The target is a type II toxin-antitoxin system HicA family toxin.

Target sequence: MSKLPRGIRREKVIKAFKRAGWKVRPTRKGKRHTVMVKEGEQAILSIPRHKVIKPGTLRRLLEDAGLTIEEFLELCR

Starting nanobody, numbered sequentially along the chain: QLQLVESGGGLVQAGGSMRLSCAASRNIYRYLMGWHRQAPGKQRELVAKIYLEGTSYADSVKGRFTISRDNTKNTVYLQMNSLKVEDTAVYYCAAEDLRYGLSYWGQGTQVTVSS

Predicted structure:
């Protein structure tokens, strides 16, 4: 059973979600989140601006994206 | 259970190209799909893998081989270009369900590269 990373760089998280079919939605105003959407999914991913994503935040993002920890780690490789 | 059938192998001259196919008995979108190969007297090695929209390759095949898939046909492909004698091996298609750790393998298809 794979464990959730203690902290992971923001750009690595975004890259993994792109590999899972999520796309960054263009930001219209200076809001700090990166918003990702996926065709056919009602959930959105709101990724905070912190350089390192905390484990609790990552867990919620994975739940919203419908990915297990093991699937996510494969996408990070 | 998931069944995998490879096809497309055969004899090819060095410098040539060949495409392998792996037909799956059901949808493969959420499976980690891969091609492995085993040359005589060597251990089986990973060649390429694809998971969702992510791919990766062994260093020995980077730039020459391309893994792809067509989810509507439940098929994974390995396009092999600029083939070398060293690429001679039995090529196996593999599927892994990362959620449950289950692995499935095809019977293999022989690729022989002659100089």
């Amino acid at each position: 059973m794979s464990k959730l990373p203690r902290g992971i760089r923001r750009e690595k998280v975004i890259k993994a979600f792109k590999r899972a079919g999520w796309k960054v939605r263009p930001t219209r105003k200076g809001k700090r989140h990166t918003v990702m959407v996926k065709e056919g999914e009602q959930a959105i991913l709101s990724i905070p601006r912190h350089k390192v994503i905390k484990p609790g935040t990552l867990r919620r993002l994975l739940e919203d994206a419908g990915l297990t920890i093991e699937e996510f780690l494969e996408l990070c490789r | 259970q998931l069944q995998l059938v490879e096809s497309g192998g055969g004899l090819v001259q060095a410098g040539g190209s060949m495409r392998l196919s792996c037909a799956a008995s059901r949808n493969i979108y959420r499976y980690l799909m891969g091609w492995h190969r085993q040359a005589p007297g060597k251990q089986r090695e990973l060649v390429a893998k694809i998971y969702l929209e992510g791919t990766s390759y062994a260093d020995s095949v980077k730039g020459r081989f391309t893994i792809s898939r067509d989810n509507t046909k439940n098929t994974v492909y390995l396009q092999m270009n600029s083939l070398k004698v060293e690429d001679t091996a039995v090529y196996y298609c593999a599927a892994e369900d990362l959620r449950y750790g289950l692995s499935y393998w095809g019977q293999g298809t022989q690729v022989t590269v002659s100089s």

Every structure and effect on binding described here is computed by a predictive model, not measured.

## Trial 1

Changing Y to W at position 51, in the nanobody's CDR2, is predicted to diminish binding. Y51 rests against the target's helical residues E71, E74 and L75 and hydrogen-bonds to E71. The variant cannot be placed reliably, perhaps because the larger indole does not fit this site. The starting design remains the reference, the best design so far and the basis for the next replacement.

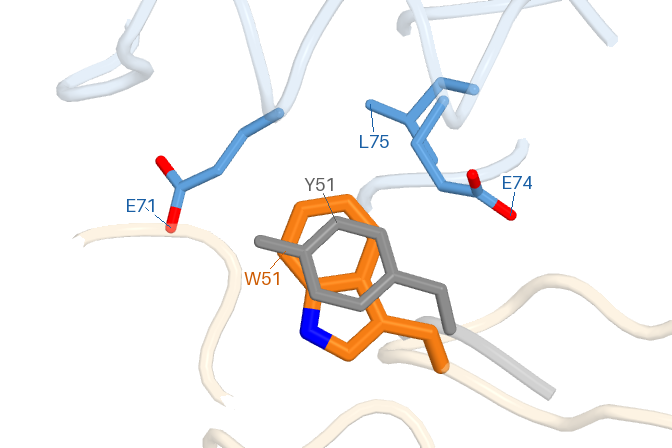
Y to W at position 51, with the old side chain gray, the new one orange, and target E71, E74 and L75 blue. Each close-up shows one of several predicted models, with close polar atoms joined by dashes; the text goes by what most predictions agree on, which may be fewer bonds.

## Trial 2

With L to H at position 98, in CDR3, computed binding goes down. L98 lies against target E71 and E74, probably covering their hydrocarbon stems. Histidine gives no dependable pose, and its flat, polar ring may suit that surface less well. The reference keeps L98.

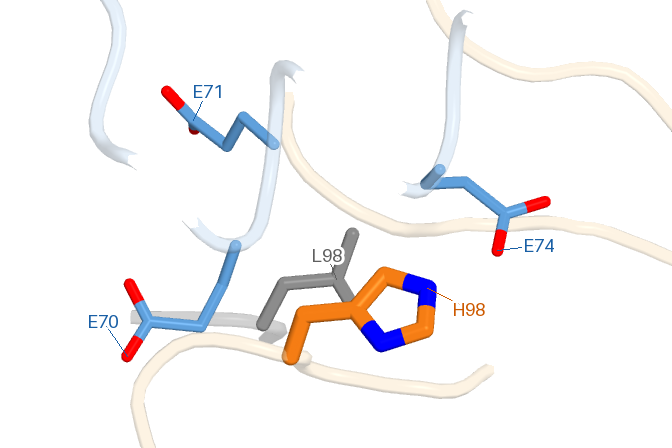
L to H at position 98, beside target E70, E71 and E74.

## Trial 3

The replacement of L to Y at position 98 is predicted to be deleterious and is dropped. Tyrosine offers ample nonpolar surface, yet no clear arrangement replaces leucine's contacts with target E71 and E74. Size and shape therefore seem to matter here too.

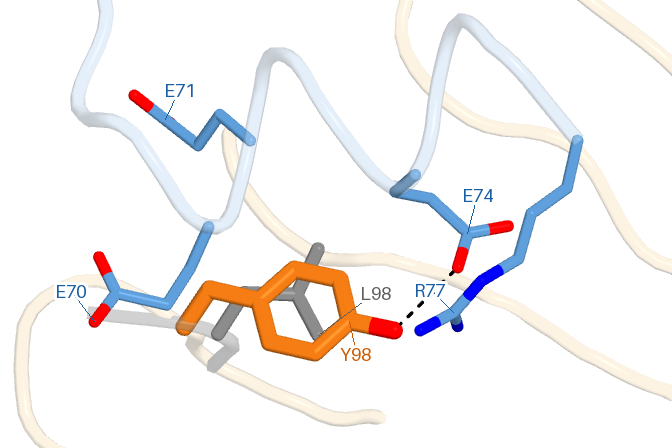
L to Y at position 98, with target E70, E71, E74 and R77.

## Trial 4

On changing Y to S at position 51, the modelled interface deteriorates sharply, so Y51 stays. The variant's pose is uncertain. Serine retains a hydroxyl but is probably too short to replace the ring that spans target E71, E74 and L75.

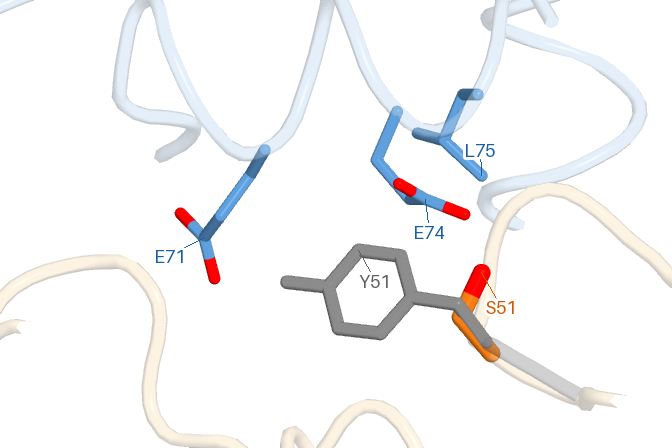
Y to S at position 51, overlaid on the reference pose beside target E71, E74 and L75.

## Trial 5

Changing S to D at position 56, in CDR2, is predicted to boost binding. Serine has no consistent partner, whereas aspartate forms a salt bridge with target R19, apparently outweighing the nearby negative charge of target E74. Binder G54 also gains a backbone-to-backbone hydrogen bond with R19, while binder L52 loses contact with target L75. This variant becomes the reference.

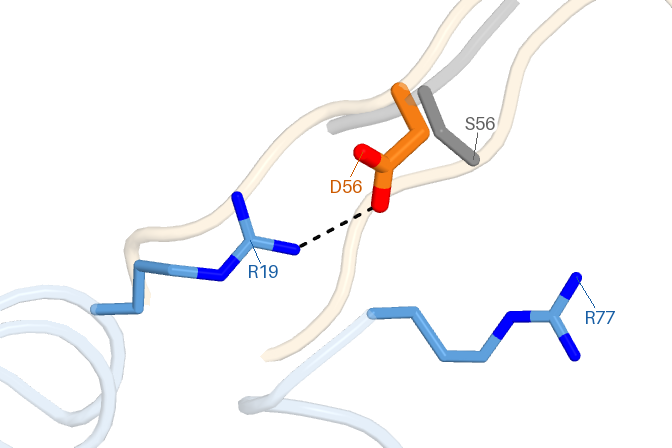
S to D at position 56, with target R19 and R77.

## Trial 6

With R to L at position 30, in CDR1, computed binding goes down steeply. R30 forms a salt bridge with target E71 and hydrogen-bonds to the backbone of target G66. Leucine can do neither, which may explain why the variant finds no well-defined pose. R30 is retained.

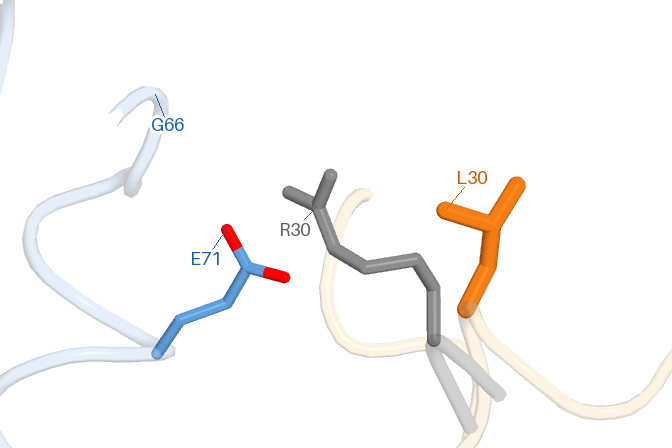
R to L at position 30, overlaid on the reference pose near target G66 and E71.

## Trial 7

A nanobody carrying L to F at position 32 is expected to be a much weaker binder. In the reference, which stands, this CDR1 leucine sits against target E74. The variant has no reliable placement, suggesting too little room for a rigid aromatic ring.

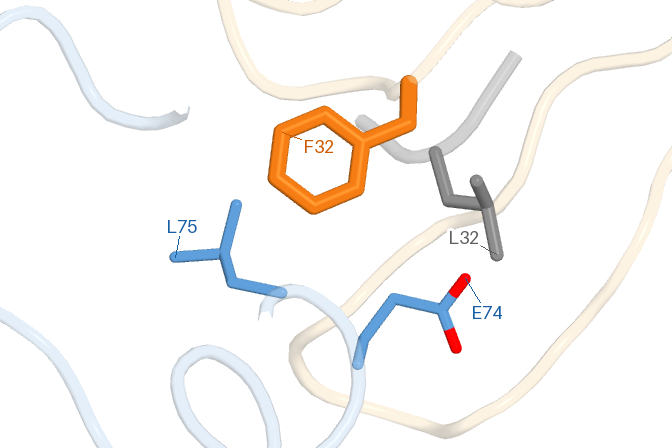
L to F at position 32, beside target E74 and L75.

## Trial 8

Changing L to N at position 98 is predicted to be strongly deleterious and is not kept. Asparagine is close to leucine in size, but its polar amide is presumably a poor substitute against the stems of target E71 and E74. Its own contacts cannot be assigned.

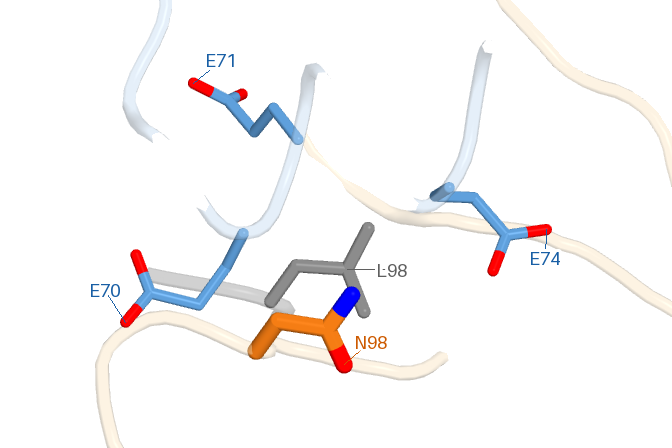
L to N at position 98, overlaid on the reference pose with target E70, E71 and E74.

## Trial 9

With E to I at position 53, in CDR2, the modelled interface deteriorates greatly. E53 lies against target R19 and G21, and its backbone hydrogen-bonds to that of R19. Isoleucine branches close to the backbone and may disturb this pairing, though the variant's geometry is unresolved. E53 stays.

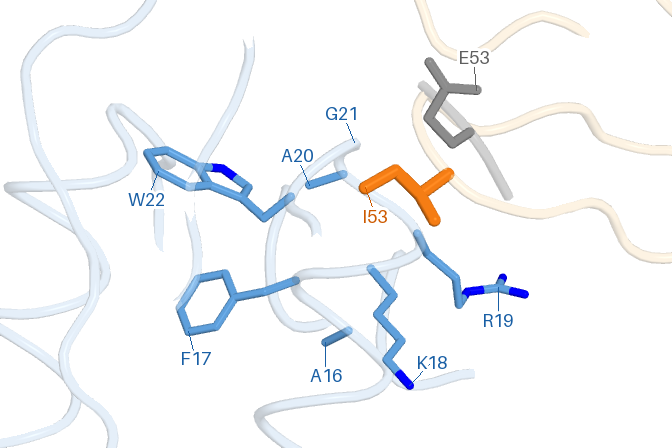
E to I at position 53, overlaid on the reference pose near target residues including R19, A20 and G21.

## Trial 10

The replacement of L to P at position 98 is predicted to diminish binding severely and is discarded. No trustworthy pose emerges. Proline restricts the backbone and lacks leucine's reach, so it could both reshape CDR3 and forfeit the packing against target E71 and E74.

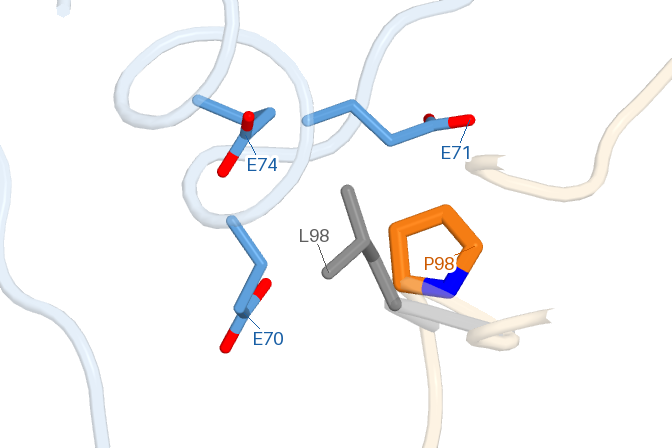
L to P at position 98, overlaid on the reference pose beside target E70, E71 and E74.

## Trial 11

On changing D to E at position 56, computed binding goes down. The charge is unchanged, but the salt bridge to target R19 disappears while the like charge of target E74 remains close. Binder G54 loses its backbone bond to R19 and binder E53 leaves target G21, although binder L52 regains target L75. The extra methylene seems to misplace the carboxylate, and the reference keeps D56.

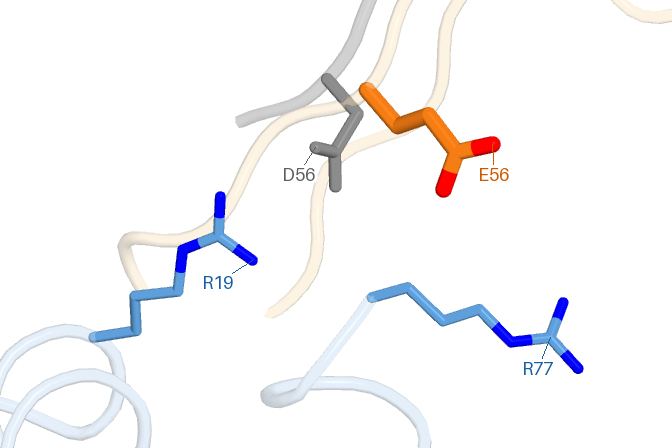
D to E at position 56, with target R19 and R77.

## Trial 12

Changing Y to F at position 29, in CDR1, is expected to give a far weaker binder. In the reference, Y29 hydrogen-bonds to target loop residue K38. Removing the hydroxyl leaves the pose uncertain, suggesting that this bond helps position the nanobody. Y29 is retained.

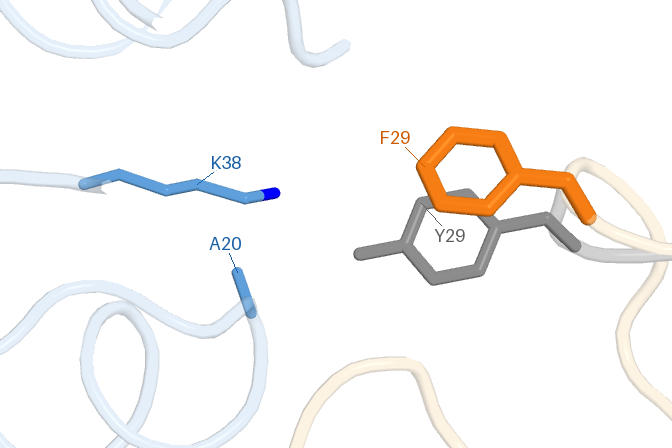
Y to F at position 29, overlaid on the reference pose near target A20 and K38.

## Trial 13

The replacement of E to G at position 53 is predicted to be highly deleterious and is set aside. Glycine could in principle keep the backbone bond to target R19, yet no settled pose appears. Lost packing against target R19 and G21 and a more flexible loop are both plausible causes.

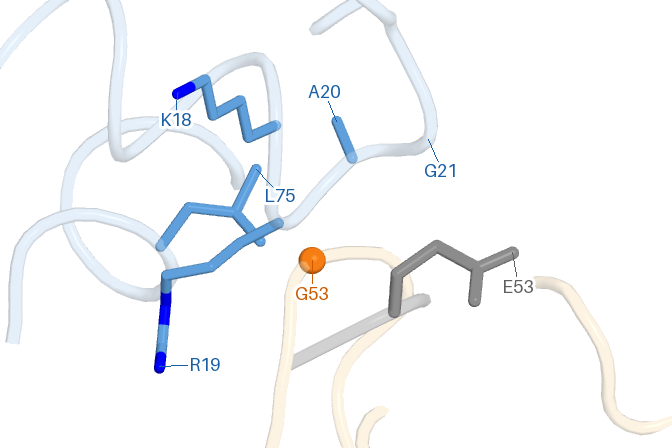
E to G at position 53, overlaid on the reference pose with target K18, R19, A20, G21 and L75.

## Trial 14

With K to Q at position 49, in CDR2, computed binding goes down markedly, so K49 stays. The lysine forms a salt bridge with target E74 despite lying near positively charged target R77. Neutral glutamine yields no reliable pose, suggesting that the attraction matters more than the repulsion.

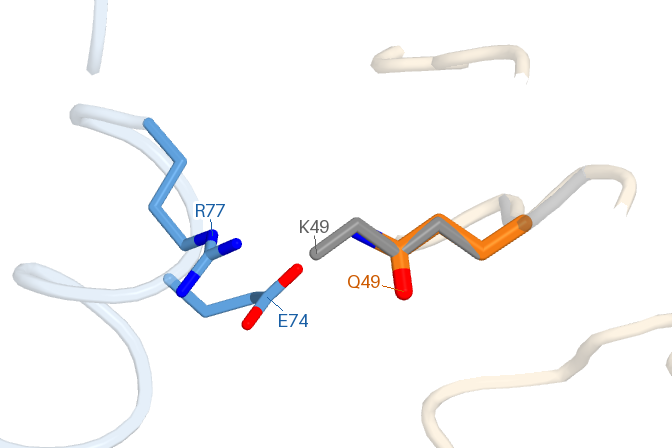
K to Q at position 49, overlaid on the reference pose beside target E74 and R77.

## Trial 15

Changing T to I at position 55, in CDR2, is predicted to be beneficial. Both residues only graze target R19, so the contacts do not explain the gain. I55 joins D56 in the reference.

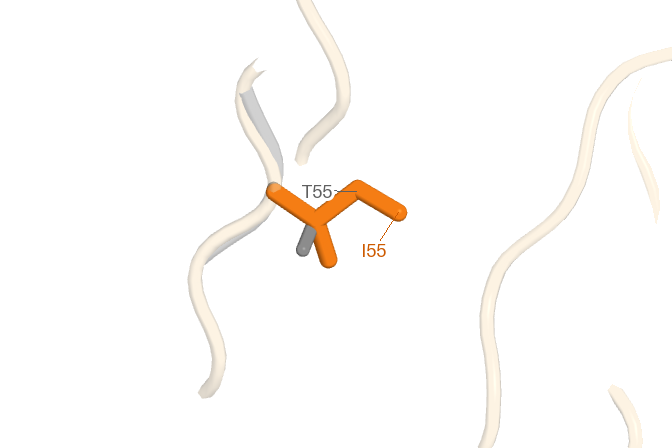
T to I at position 55, with no target residue close enough to draw.

## Trial 16

With Y to F at position 51, the modelled interface improves greatly. Phenylalanine gives up the hydrogen bond to target E71 but keeps the packing against E71, E74 and L75, while binder R99 gains contact with target T68. Given the tryptophan and serine results, a six-membered ring appears to be what counts, and the hydroxyl may cost more to bury than its bond repays. F51 enters the reference.

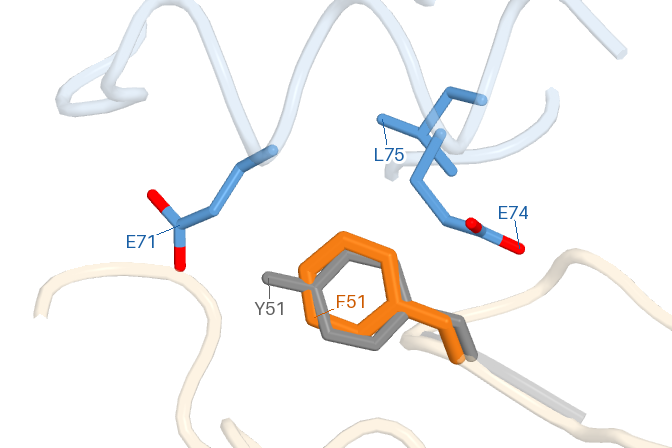
Y to F at position 51, beside target E71, E74 and L75.

## Trial 17

A variant with E to K at position 53 is expected to be a weaker binder and is not adopted. Lysine preserves the backbone bond and packing with target R19 but loses contact with target G21. Its long chain may mimic glutamate's better than isoleucine or glycine can, while placing an unfavorable positive charge near R19.

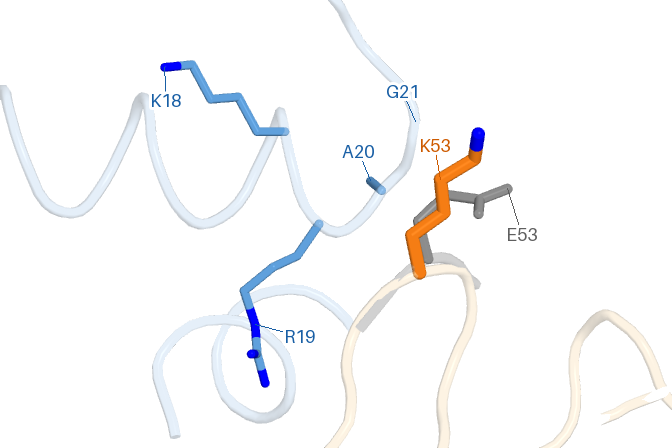
E to K at position 53, with target K18, R19, A20 and G21.

## Trial 18

Changing I to W at position 55 is predicted to be roughly neutral. Like isoleucine, tryptophan only brushes target R19, so its bulk adds no substantial contact. Binder E53 stops packing against R19, with little apparent net effect. The reference keeps I55.

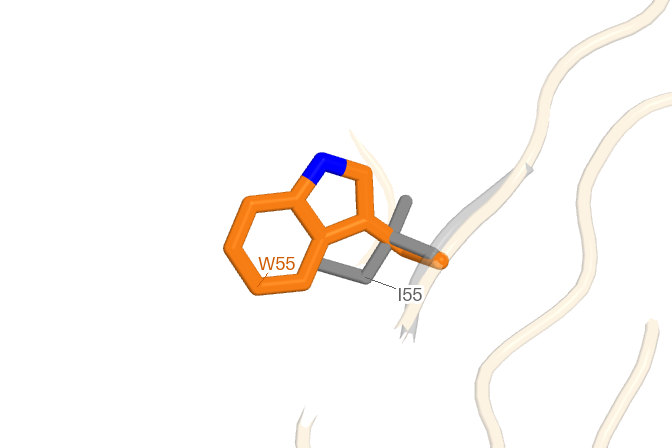
I to W at position 55, with no target residue near enough to show.

## The final design

The best design combines Y to F at position 51, T to I at position 55 and S to D at position 56. Its interface is confidently modelled, and it is expected to be a much stronger binder than the start.

Final sequence: QLQLVESGGGLVQAGGSMRLSCAASRNIYRYLMGWHRQAPGKQRELVAKIFLEGIDYADSVKGRFTISRDNTKNTVYLQMNSLKVEDTAVYYCAAEDLRYGLSYWGQGTQVTVSS

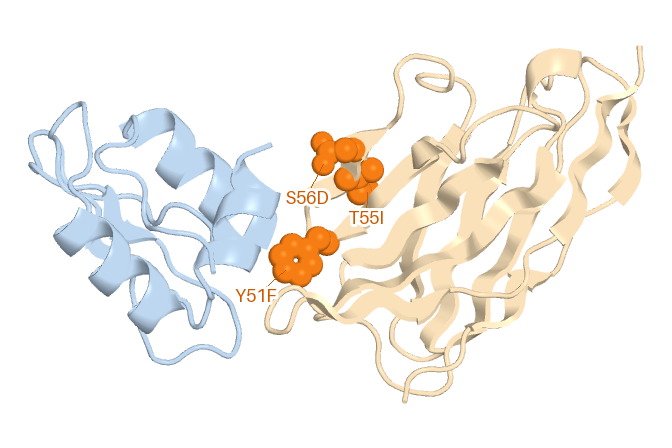
The final complex, with the target pale blue, the binder pale orange and side chains that differ from the start as orange spheres.

Along the target's acidic helix, the predictions favor positive charges combined with nonpolar groups of the right size. Binder R30 and K49 pair with target E71 and E74, respectively, while binder L32, F51, L98 and R99 pack around these glutamates. Near target R19, they favor a short acidic side chain at binder position 56, glutamate at 53, and backbone hydrogen bonds from binder E53 and G54. Binder position 29 prefers tyrosine to phenylalanine, and position 55 accepts isoleucine or tryptophan.

In the binder, the predictions argue against removing the charge at 30 or 49, enlarging 32, putting tryptophan or serine at 51, or placing polar, aromatic or proline residues at 98. They also disfavor lengthening the acid at 56, and isoleucine, glycine or lysine at 53.